# Designing a nanobody against YtxJ, one mutation at a time

The target is YtxJ, a bacillithiol system redox-active protein from an Acidobacteriota bacterium.

Target sequence: MIVDLRQDHDLEDLVDRSKTDPVLIFKHSTQCPISAQAYEEFTDFAEGARGLVCGAVLVIENRRLSNAIAERFGLRHESPQALLIKDGRVVWHASHWSITSESLTEALVSYAESTHQRN

Starting nanobody, the first reference: QVQLQESGGGLVAAGGSLRLSCAASGNISKFVPMGWYRQAPGKERELVASIILGRIKRYADSVKGRFTISRDNAKNTVYLAMASLKPEDTAVYYCAATENLYYVLFSGGGGPYAYWGQGTQVTVSS

Predicted starting complex, target first:
Amino acid sequence: MIVDLRQDHDLEDLVDRSKTDPVLIFKHSTQCPISAQAYEEFTDFAEGARGLVCGAVLVIENRRLSNAIAERFGLRHESPQALLIKDGRVVWHASHWSITSESLTEALVSYAESTHQRN
Amino acid sequence: QVQLQESGGGLVAAGGSLRLSCAASGNISKFVPMGWYRQAPGKERELVASIILGRIKRYADSVKGRFTISRDNAKNTVYLAMASLKPEDTAVYYCAATENLYYVLFSGGGGPYAYWGQGTQVTVSS
């Protein structure tokens, strides 16, 4: 399931959730062909990783929230942009053509391997 | 719907080699994690090796350097090349696949895999 992020509290709920489980946020521009292709990659990935909490923000329609994400994480805004969040921090990000089902899969696997090393 | 059929098991002397095959029916995406598990008598089923995207490979510590997992996407087949076999490798080996990456990564590896083969016996004699 992909949560539609529209207000500040939607982002705060995902950040709070990241304290227990990783969360993936996708910044989407409906006017950008690169973003449209990356969004297809993101949705295909999310379907194969059911259980991962995912959120999407429409950066033009919700510009204030999109800017708030950049400020909160200290990360230059780009669209499309994907952010993997744990414990309120970005543990991986990618933008533009770097967002693919493969790169998203590799990011999640790498995160999982780092947590298994602490056990 | 995916059906998995293992082959290549058997009796082999210690130090020997075997190659297990897992043929999958249907079209399995490269994003579907596939793996080999084994269960020895009196023990829990354990992950031996897994492969994602045809290239991201994970191995149990007990088999690193001796076993190699690979996938031939054209044949819808996953292989486990086993070398330097030891008596403690004796087990029923199961092929497994899931369409849910999250559960494979975070639910302990032996959880809700969607598809399992019937298993193939590997017996390593001293």

Every structure described here, and every stated effect on binding, comes from computation; nothing has been measured in a laboratory.

## CDR2 and the base of CDR3

Can two CDR2 side chains and one in CDR3 all change at once? The first mutant is L53F + R55Y + N100T, numbered sequentially along the chain. In the reference, the binder's Leu53 packs against the target's Thr105 and Glu106, and its Arg55 forms a salt bridge with Glu106. Its Asn100 rests on the target's Arg50 and uses its side chain to hydrogen-bond that residue's backbone. The mutant comes out behind in the prediction, and the reference stays. The model settles on no reliable pose, so there are no new contacts to read. Thr is shorter than Asn and may not keep the hold on Arg50, but the three mutations can't be separated.

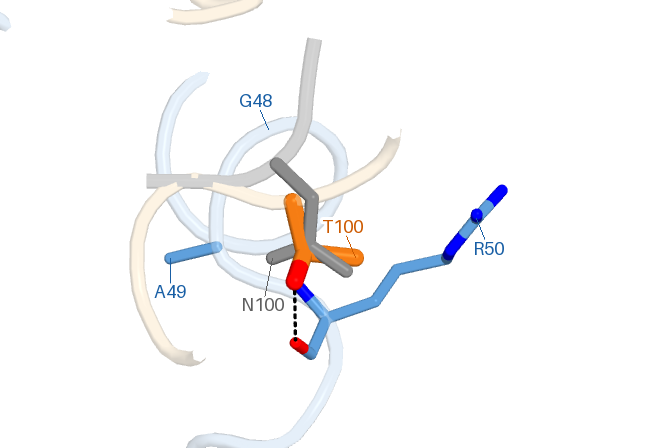
Close-up of N100T beside the target's Gly48, Ala49 and Arg50, with the old side chain gray, the new one orange and the target's residues blue. Throughout, dashed lines are the polar contacts of just the one model drawn; the text counts only contacts that most of the models share.

What if position 55 becomes hydrophobic instead? The next mutant is R55V + I56V + S107K. Arg55 holds its salt bridge with the target's Glu106, Ile56 packs on Val109, and Ser107, late in CDR3, has no lasting contact. This mutant comes out ahead in the prediction and becomes the reference. Val55 only grazes the target's Glu102, Val56 keeps the packing on Val109, and Lys107 comes lightly near Asp21. Elsewhere, the binder's Phe31 trades Glu102 for Asp44, Phe45 and Gly48, while Lys30 loses its salt bridge with Glu102 and Arg58 its hydrogen bond to His116. Opposite charges could favor Lys107 near Asp21, though the gain belongs to the set.

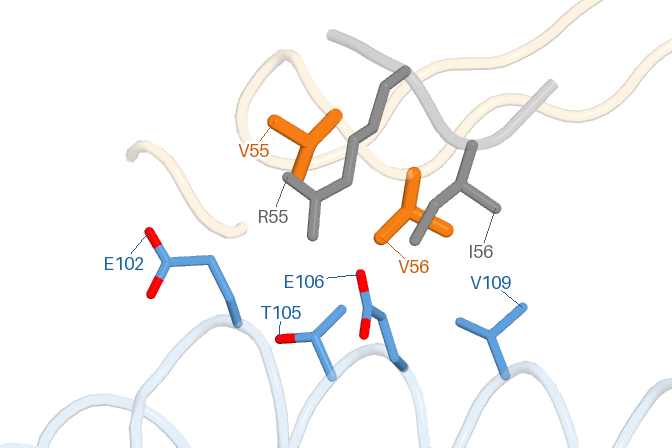
Close-up of R55V and I56V beside the target's Glu102, Thr105, Glu106 and Val109.

## The large side chains of CDR3

How much freedom do the big CDR3 residues have? Y102R + L105F + F106I changes three of them. In the new reference, the binder's Tyr102 hydrogen-bonds the target's Asp21 and packs on Ala49, Gly51 and Leu52. Leu105 sits on Leu108, Val109 and Ala112, and Phe106 covers Pro22, Leu108, Tyr111 and Ala112. The result is a large predicted loss, with no dependable pose for the mutant. Arg could in principle pair with Asp21, but its charge probably suits the nonpolar side of that site poorly. The share of each mutation remains unknown.

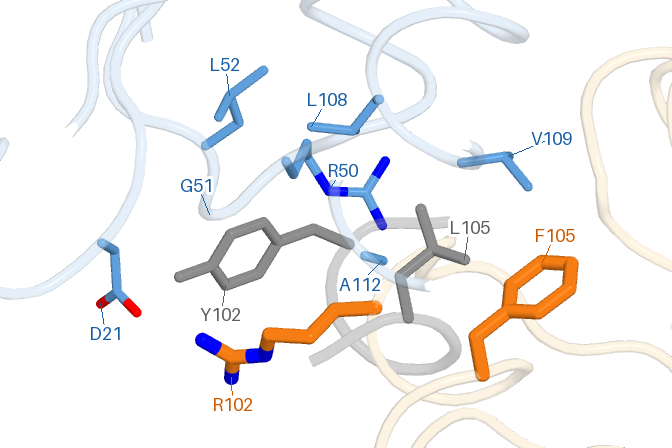
Y102R and L105F laid onto the earlier design's pose, near the target's Asp21, Arg50, Gly51, Leu52, Leu108, Val109 and Ala112.

Would a small polar residue do at 102? L53I + E99R + Y102N tests that alongside two other mutations. Leu53 now packs on the target's Ser101, Glu102 and Thr105, Glu99 just brushes Gly48, and Tyr102 has the contacts already described. The mutant lands far behind in the prediction, so the reference is unchanged. Its interface can't be read with confidence. Asn, smaller than Tyr and not aromatic, likely covers less of Ala49, Gly51 and Leu52, but the other two mutations may matter as much.

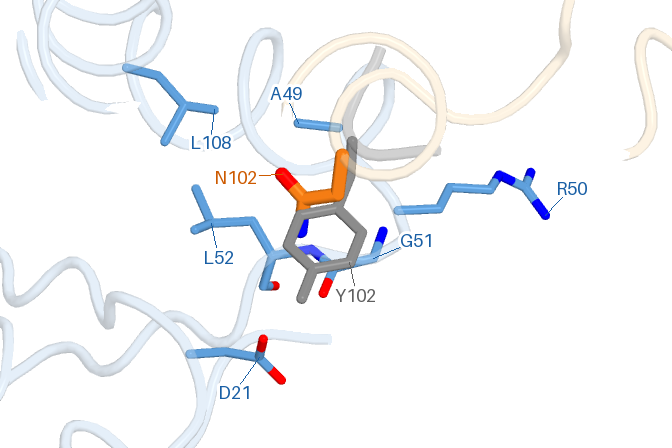
Close-up of Y102N with the target's Asp21, Ala49, Arg50, Gly51, Leu52 and Leu108.

Is greasy bulk alone enough at that position? Y102L, made by itself, asks directly. Tyr102 brings both a hydrogen bond to the target's Asp21 and packing on Ala49, Gly51 and Leu52. The single mutation gives a plain predicted loss, and the reference carries on with Tyr. No trustworthy pose emerges to show where Leu102 would go. A likely reason is that Leu has no hydroxyl group, so its side chain can't replace the hydrogen bond to Asp21.

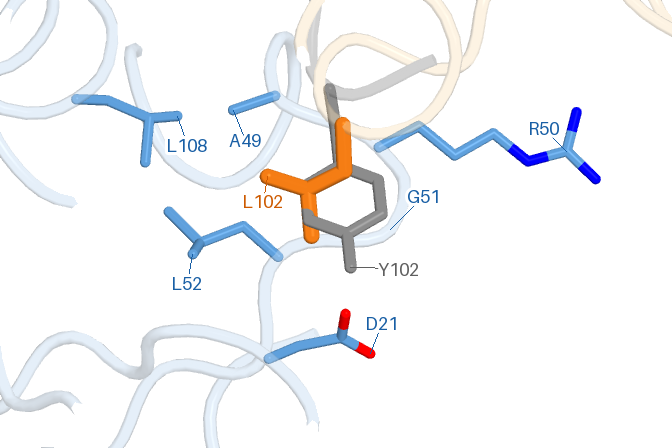
Close-up of Y102L with the target's Asp21, Ala49, Arg50, Gly51, Leu52 and Leu108.

Can the far end of CDR3 be trimmed? L105V + F106G + K107E shortens one hydrophobic residue, removes a side chain and reverses a charge. Leu105 packs on the target's Leu108, Val109 and Ala112. Phe106 lies against Pro22, Leu108, Tyr111 and Ala112, while Lys107 only skims Asp21. In the prediction the trimmed loop comes out behind, and it is not carried forward. The new contacts are too uncertain to describe. Gly has no side chain with which to replace Phe106's broad hydrophobic contact, which may account for part of the loss.

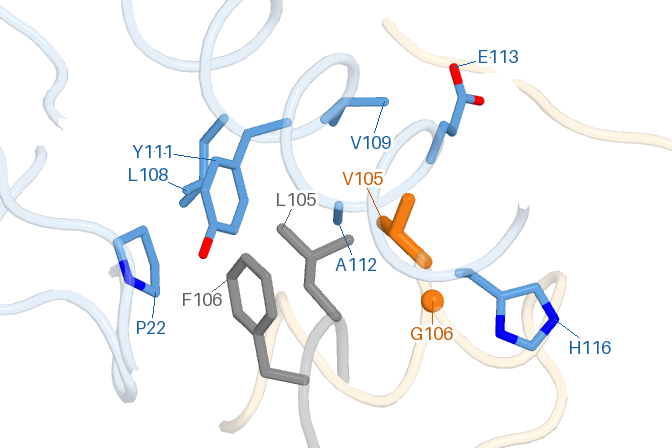
Close-up of L105V and F106G beside the target's Pro22, Leu108, Val109, Tyr111, Ala112, Glu113 and His116.

## Ile52 and its neighbours

Do near relatives work in CDR2 while CDR3 turns more polar? I52M + R58K + L101Q tries it. The binder's Ile52 packs on the target's Thr105, and Arg58 both packs on Glu113 and forms a salt bridge with it. Leu101 makes a backbone-to-backbone hydrogen bond with Gly48 and rests on Ala49. A large predicted loss follows, leaving the reference in place, and again no firm pose is available. Lys keeps the positive charge of Arg, so the more suspicious change is polar Gln facing Ala49, although this mutant alone can't prove it.

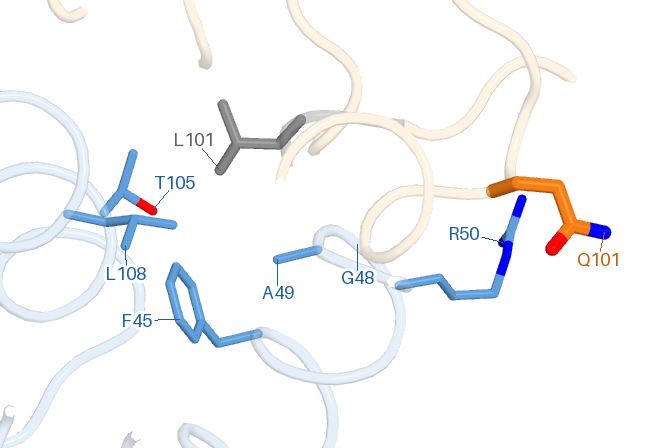
L101Q laid onto the earlier design's pose, near the target's Phe45, Gly48, Ala49, Arg50, Thr105 and Leu108.

What if Arg58 gives up its charge? V55L + R58N + L105Q does this while enlarging one hydrophobic residue and making another polar. Val55 barely meets the target's Glu102, Arg58 pairs with Glu113, and Leu105 packs on Leu108, Val109 and Ala112. The mutant falls far behind in the prediction, and the reference holds. None of its contacts can be placed reliably. Neutral Asn can't form a salt bridge with Glu113, a plausible cost, but the other two mutations travel with it.

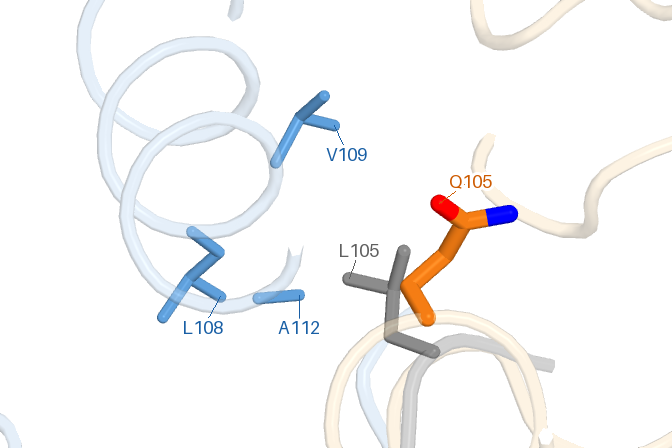
Close-up of L105Q beside the target's Leu108, Val109 and Ala112.

Is Ile52 replaceable by its own isomer? I52L keeps the size and the hydrophobic character and changes only where the side chain branches. The old residue packs on the target's Thr105. Even so, the prediction shows a large loss, and Ile stays in the reference. With no secure pose for Leu52, the contacts don't explain why so small a change costs so much. A sensitivity to side-chain shape is possible, and no more than that.

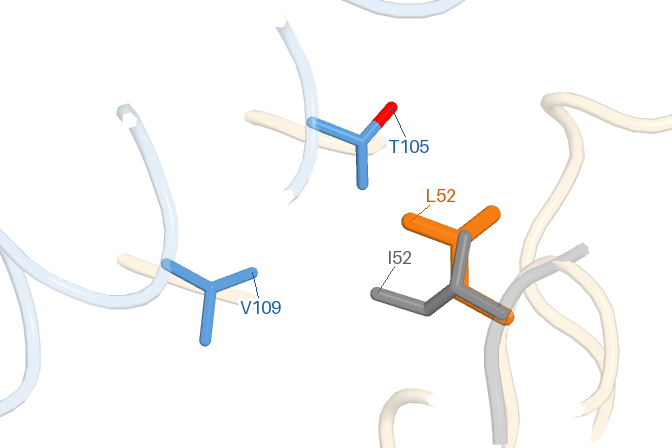
Close-up of I52L beside the target's Thr105 and Val109.

And if the same residue becomes rigid? I52P replaces the flexible Ile side chain, which sits on the target's Thr105, with a ring closed onto the backbone. This mutant too comes out far behind in the prediction, so nothing is carried forward. Its binding pose is unresolved. Pro's ring restricts the backbone, and that may disturb CDR2 as well as the contact itself.

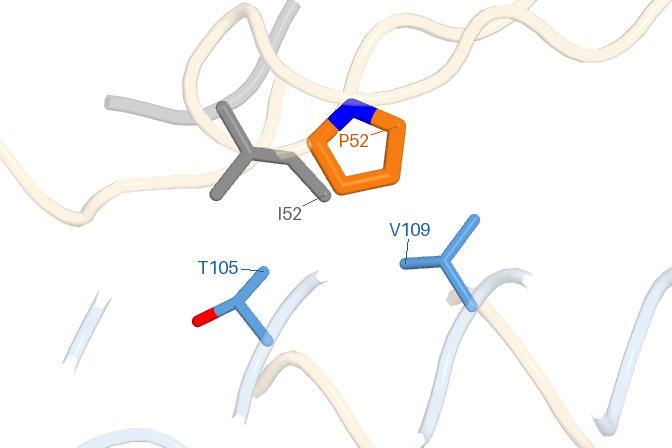
Close-up of I52P beside the target's Thr105 and Val109.

## Leu101, Tyr102 and the front of CDR3

Does position 102 simply want a large aromatic? Y102W keeps the aromaticity and adds bulk. Tyr102 is still hydrogen-bonded to the target's Asp21 and packed on Ala49, Gly51 and Leu52. The Trp mutant comes out behind, a plain predicted loss, and Tyr remains. The model gives no clear view of Trp102 at the surface. Trp lacks Tyr's hydroxyl group and is larger, so it may fit less well beside Asp21.

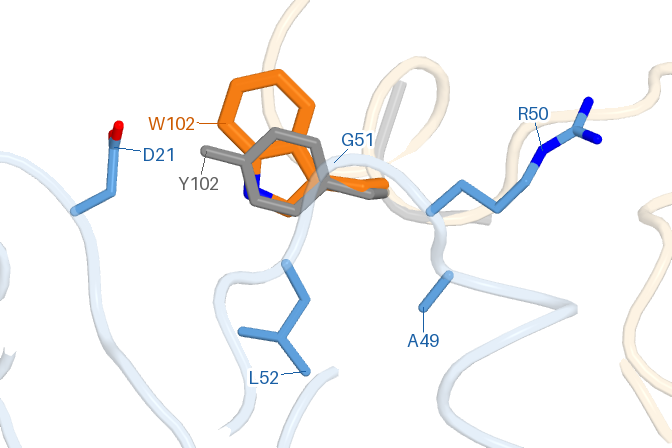
Close-up of Y102W beside the target's Asp21, Ala49, Arg50, Gly51 and Leu52.

What does L101Q do without company? Leu101 packs on the target's Ala49 and shares a backbone-to-backbone hydrogen bond with Gly48. On its own, the mutation brings a large predicted loss, and the reference keeps Leu. There is no solid pose from which to read Gln101's contacts. Since Gln still has a backbone able to hydrogen-bond, the likelier problem is its polar side chain in a place where Leu meets Ala49.

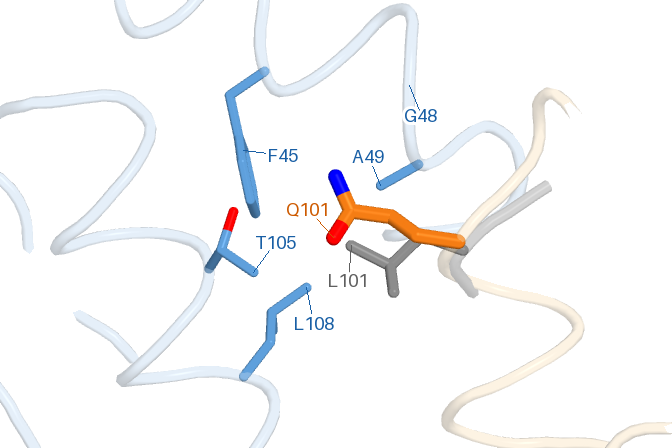
Close-up of L101Q beside the target's Phe45, Gly48, Ala49, Thr105 and Leu108.

Can the loop tips be made smaller and less positive? K30Q + N100D + Y102S combines changes in CDR1 and CDR3. Lys30 lightly touches the target's Ser101. Asn100 packs on Arg50 and hydrogen-bonds its backbone, and Tyr102 spans Asp21, Ala49, Gly51 and Leu52. The trio ends far behind in the prediction and is dropped. Its contacts remain undefined. Ser is much smaller than Tyr and probably leaves part of that surface uncovered, but the mutant doesn't show how much each mutation contributes.

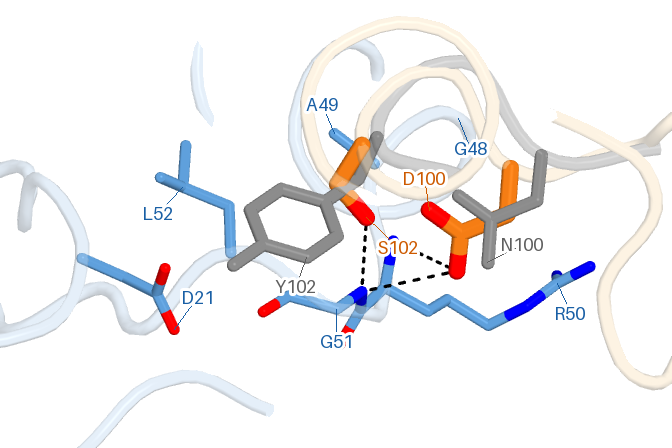
Close-up of N100D and Y102S beside the target's Asp21, Gly48, Ala49, Arg50, Gly51 and Leu52.

## Position 103, then 33, 102 and 111

Can a residue that doesn't touch the target matter? Y103R swaps an aromatic CDR3 side chain for a positively charged one. Tyr103 has no steady contact with the target. The mutant nevertheless comes out ahead, a plain predicted gain, and becomes the reference. Arg103 makes no steady contact either, so the interface offers no explanation.

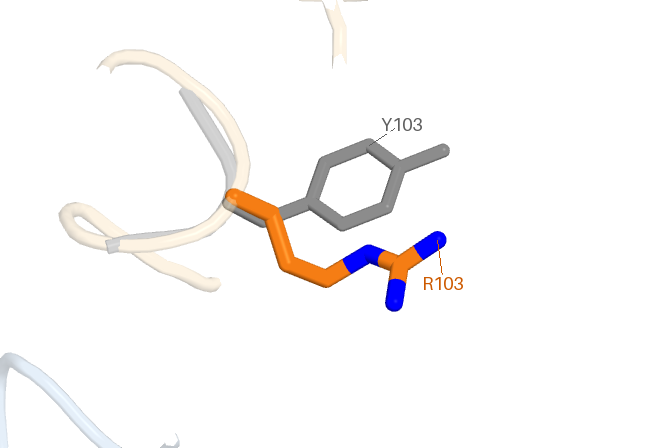
Close-up of Y103R, with no target residue close enough to be drawn.

What if Leu returns to position 102 in this new background? P33V + Y102L + G111D pairs it with mutations at two residues, Pro33 and Gly111, that have no steady contact with the target. Tyr102 packs on the target's Ala49, Gly51 and Leu52, but its hydrogen bond to Asp21 is no longer among the reference's contacts. The combination gives a large predicted gain and is carried forward.

Leu102 packs on Gly51 and Leu52, while Val33 and Asp111 remain clear of the target. The pose shifts: the binder's Val32 reaches Gly48, Ile52 adds Val109 and Leu53 adds Phe45, as Phe31 leaves Asp44, Phe45 and Gly48. With no hydrogen bond to give up, hydrophobic Leu may suit 102 better here than before, though the gain can't be assigned to any one mutation.

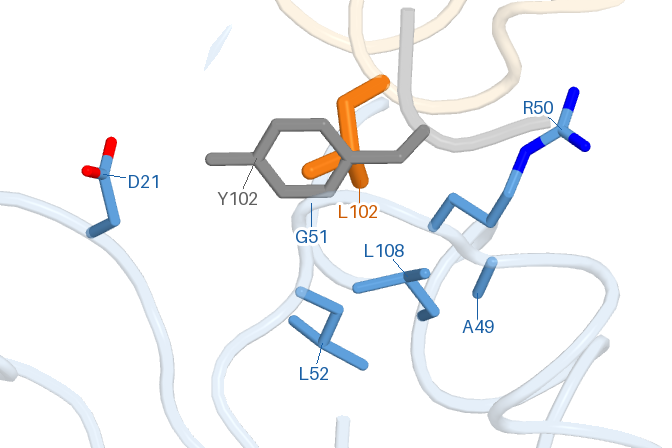
Close-up of Y102L beside the target's Asp21, Ala49, Arg50, Gly51, Leu52 and Leu108.

## The packed core of CDR2 and CDR3

Will branched side chains do the same job? V55T + L101V + L102I makes three modest changes. Val55 now packs on the target's Glu102 and Thr105, Leu101 on Ala49, and Leu102 on Gly51 and Leu52. The mutant is far behind in the prediction, and the reference stands. This time the contacts can be read, and most survive: Val101 still meets Ala49, and Ile102 still meets Gly51 and Leu52. Thr55 keeps Glu102 but loses Thr105, while Leu53 gains Ala49. Such small shifts don't explain so large a loss.

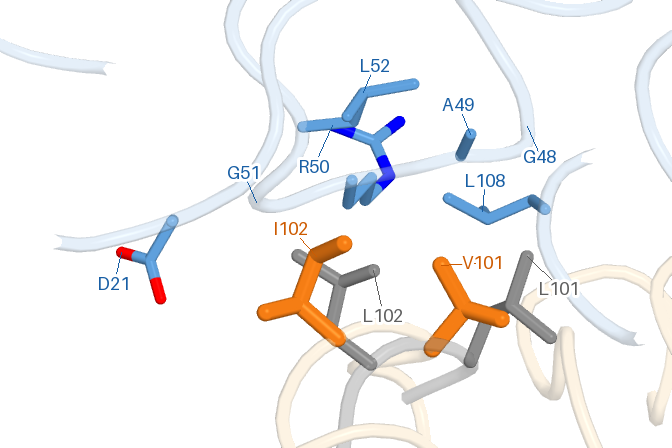
Close-up of L101V and L102I beside the target's Asp21, Gly48, Ala49, Arg50, Gly51, Leu52 and Leu108.

Does Ile52 tolerate a polar replacement now that it touches more of the target? I52Q tests this alone. Ile52 packs on both Thr105 and Val109 of the target. The answer is a large predicted loss, and Ile is retained. The mutant's pose is too doubtful to interpret. Polar Gln is probably a poor match for hydrophobic Val109.

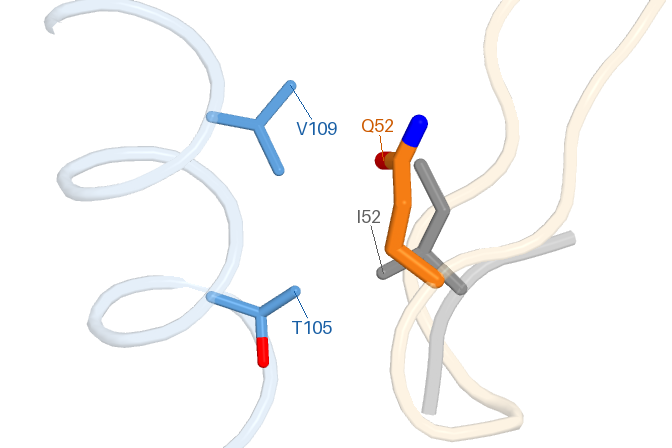
Close-up of I52Q beside the target's Thr105 and Val109.

Can CDR2 shrink while CDR3 grows? L53S + R58K + L105W makes the exchange. Leu53 packs on the target's Phe45, Gly48 and Thr105. Arg58 forms salt bridges with Glu106 and Glu113 and also packs on Val109 and Glu113, while Leu105 covers Leu108, Val109 and Ala112. The mutant comes out far behind in the prediction, with no pose worth trusting. Small, polar Ser probably can't replace Leu's hydrophobic contact with Phe45, but the loss is shared among three mutations.

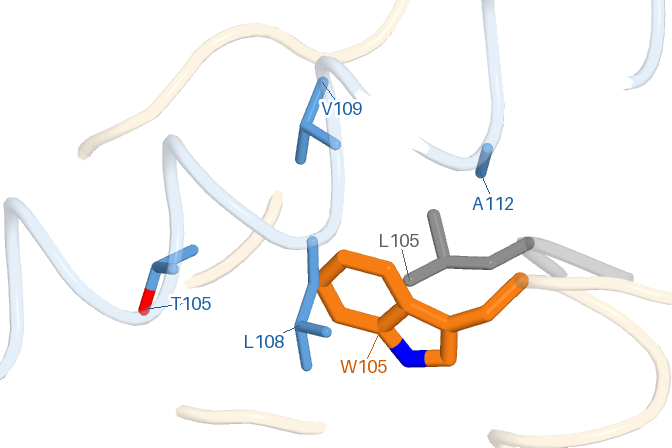
Close-up of L105W beside the target's Thr105, Leu108, Val109 and Ala112.

## The assembled interface

The best design overall is the reference set by P33V + Y102L + G111D, which also carries R55V, I56V, S107K and Y103R. It is far ahead of the starting nanobody in the prediction, and its modelled interface earns moderate confidence.

Final design: QVQLQESGGGLVAAGGSLRLSCAASGNISKFVVMGWYRQAPGKERELVASIILGVVKRYADSVKGRFTISRDNAKNTVYLAMASLKPEDTAVYYCAATENLLRVLFKGGGDPYAYWGQGTQVTVSS

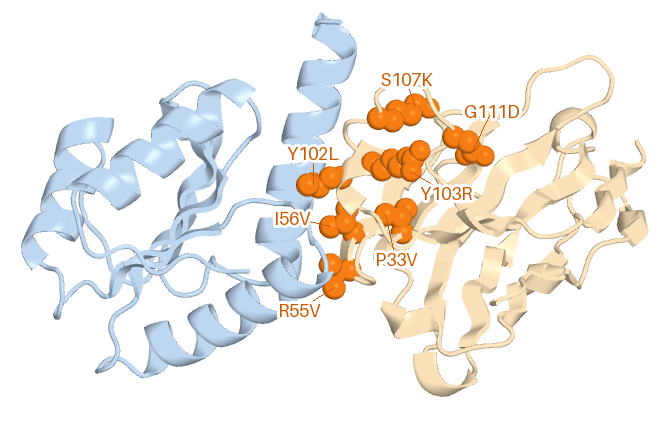
The whole final complex, with the target pale blue, the binder pale orange and the side chains that differ from the start shown as orange spheres.

## What this target wants from a binder

The predictions favor a hydrophobic centre with charges around it. Ile52 is the clearest case: it packs on the target's Thr105 and Val109, and Leu, Pro and Gln each cause a large predicted loss on their own. Keep Ile there. At 101, keep Leu against Ala49 and avoid Gln, which fails alone; Val is less certain, having been tried only in company.

CDR3 residues Leu105 and Phe106 cover the target's hydrophobic patch around Leu108, Val109, Tyr111 and Ala112. The predictions favor leaving both as they are, though every replacement tried there came with other mutations. The same caution applies to Leu53, which sits on Phe45, Gly48 and Thr105. Small hydrophobic residues serve at 55 and 56, where Val appears in the best design.

Position 102 depends on its surroundings. Tyr beats Leu and Trp while it hydrogen-bonds Asp21, yet Leu belongs to the best design, where it packs on Gly51 and Leu52. Small or charged residues appear only in mutants that lose ground.

For charge, the favored pattern is a positive Arg58 facing the target's Glu106 and Glu113, and a negative Glu99 facing Arg50. Replacements at both sites were tested only in combinations, so their individual cost is open. Finally, residues without direct contact deserve attention: Y103R alone brings a predicted gain that the interface doesn't explain.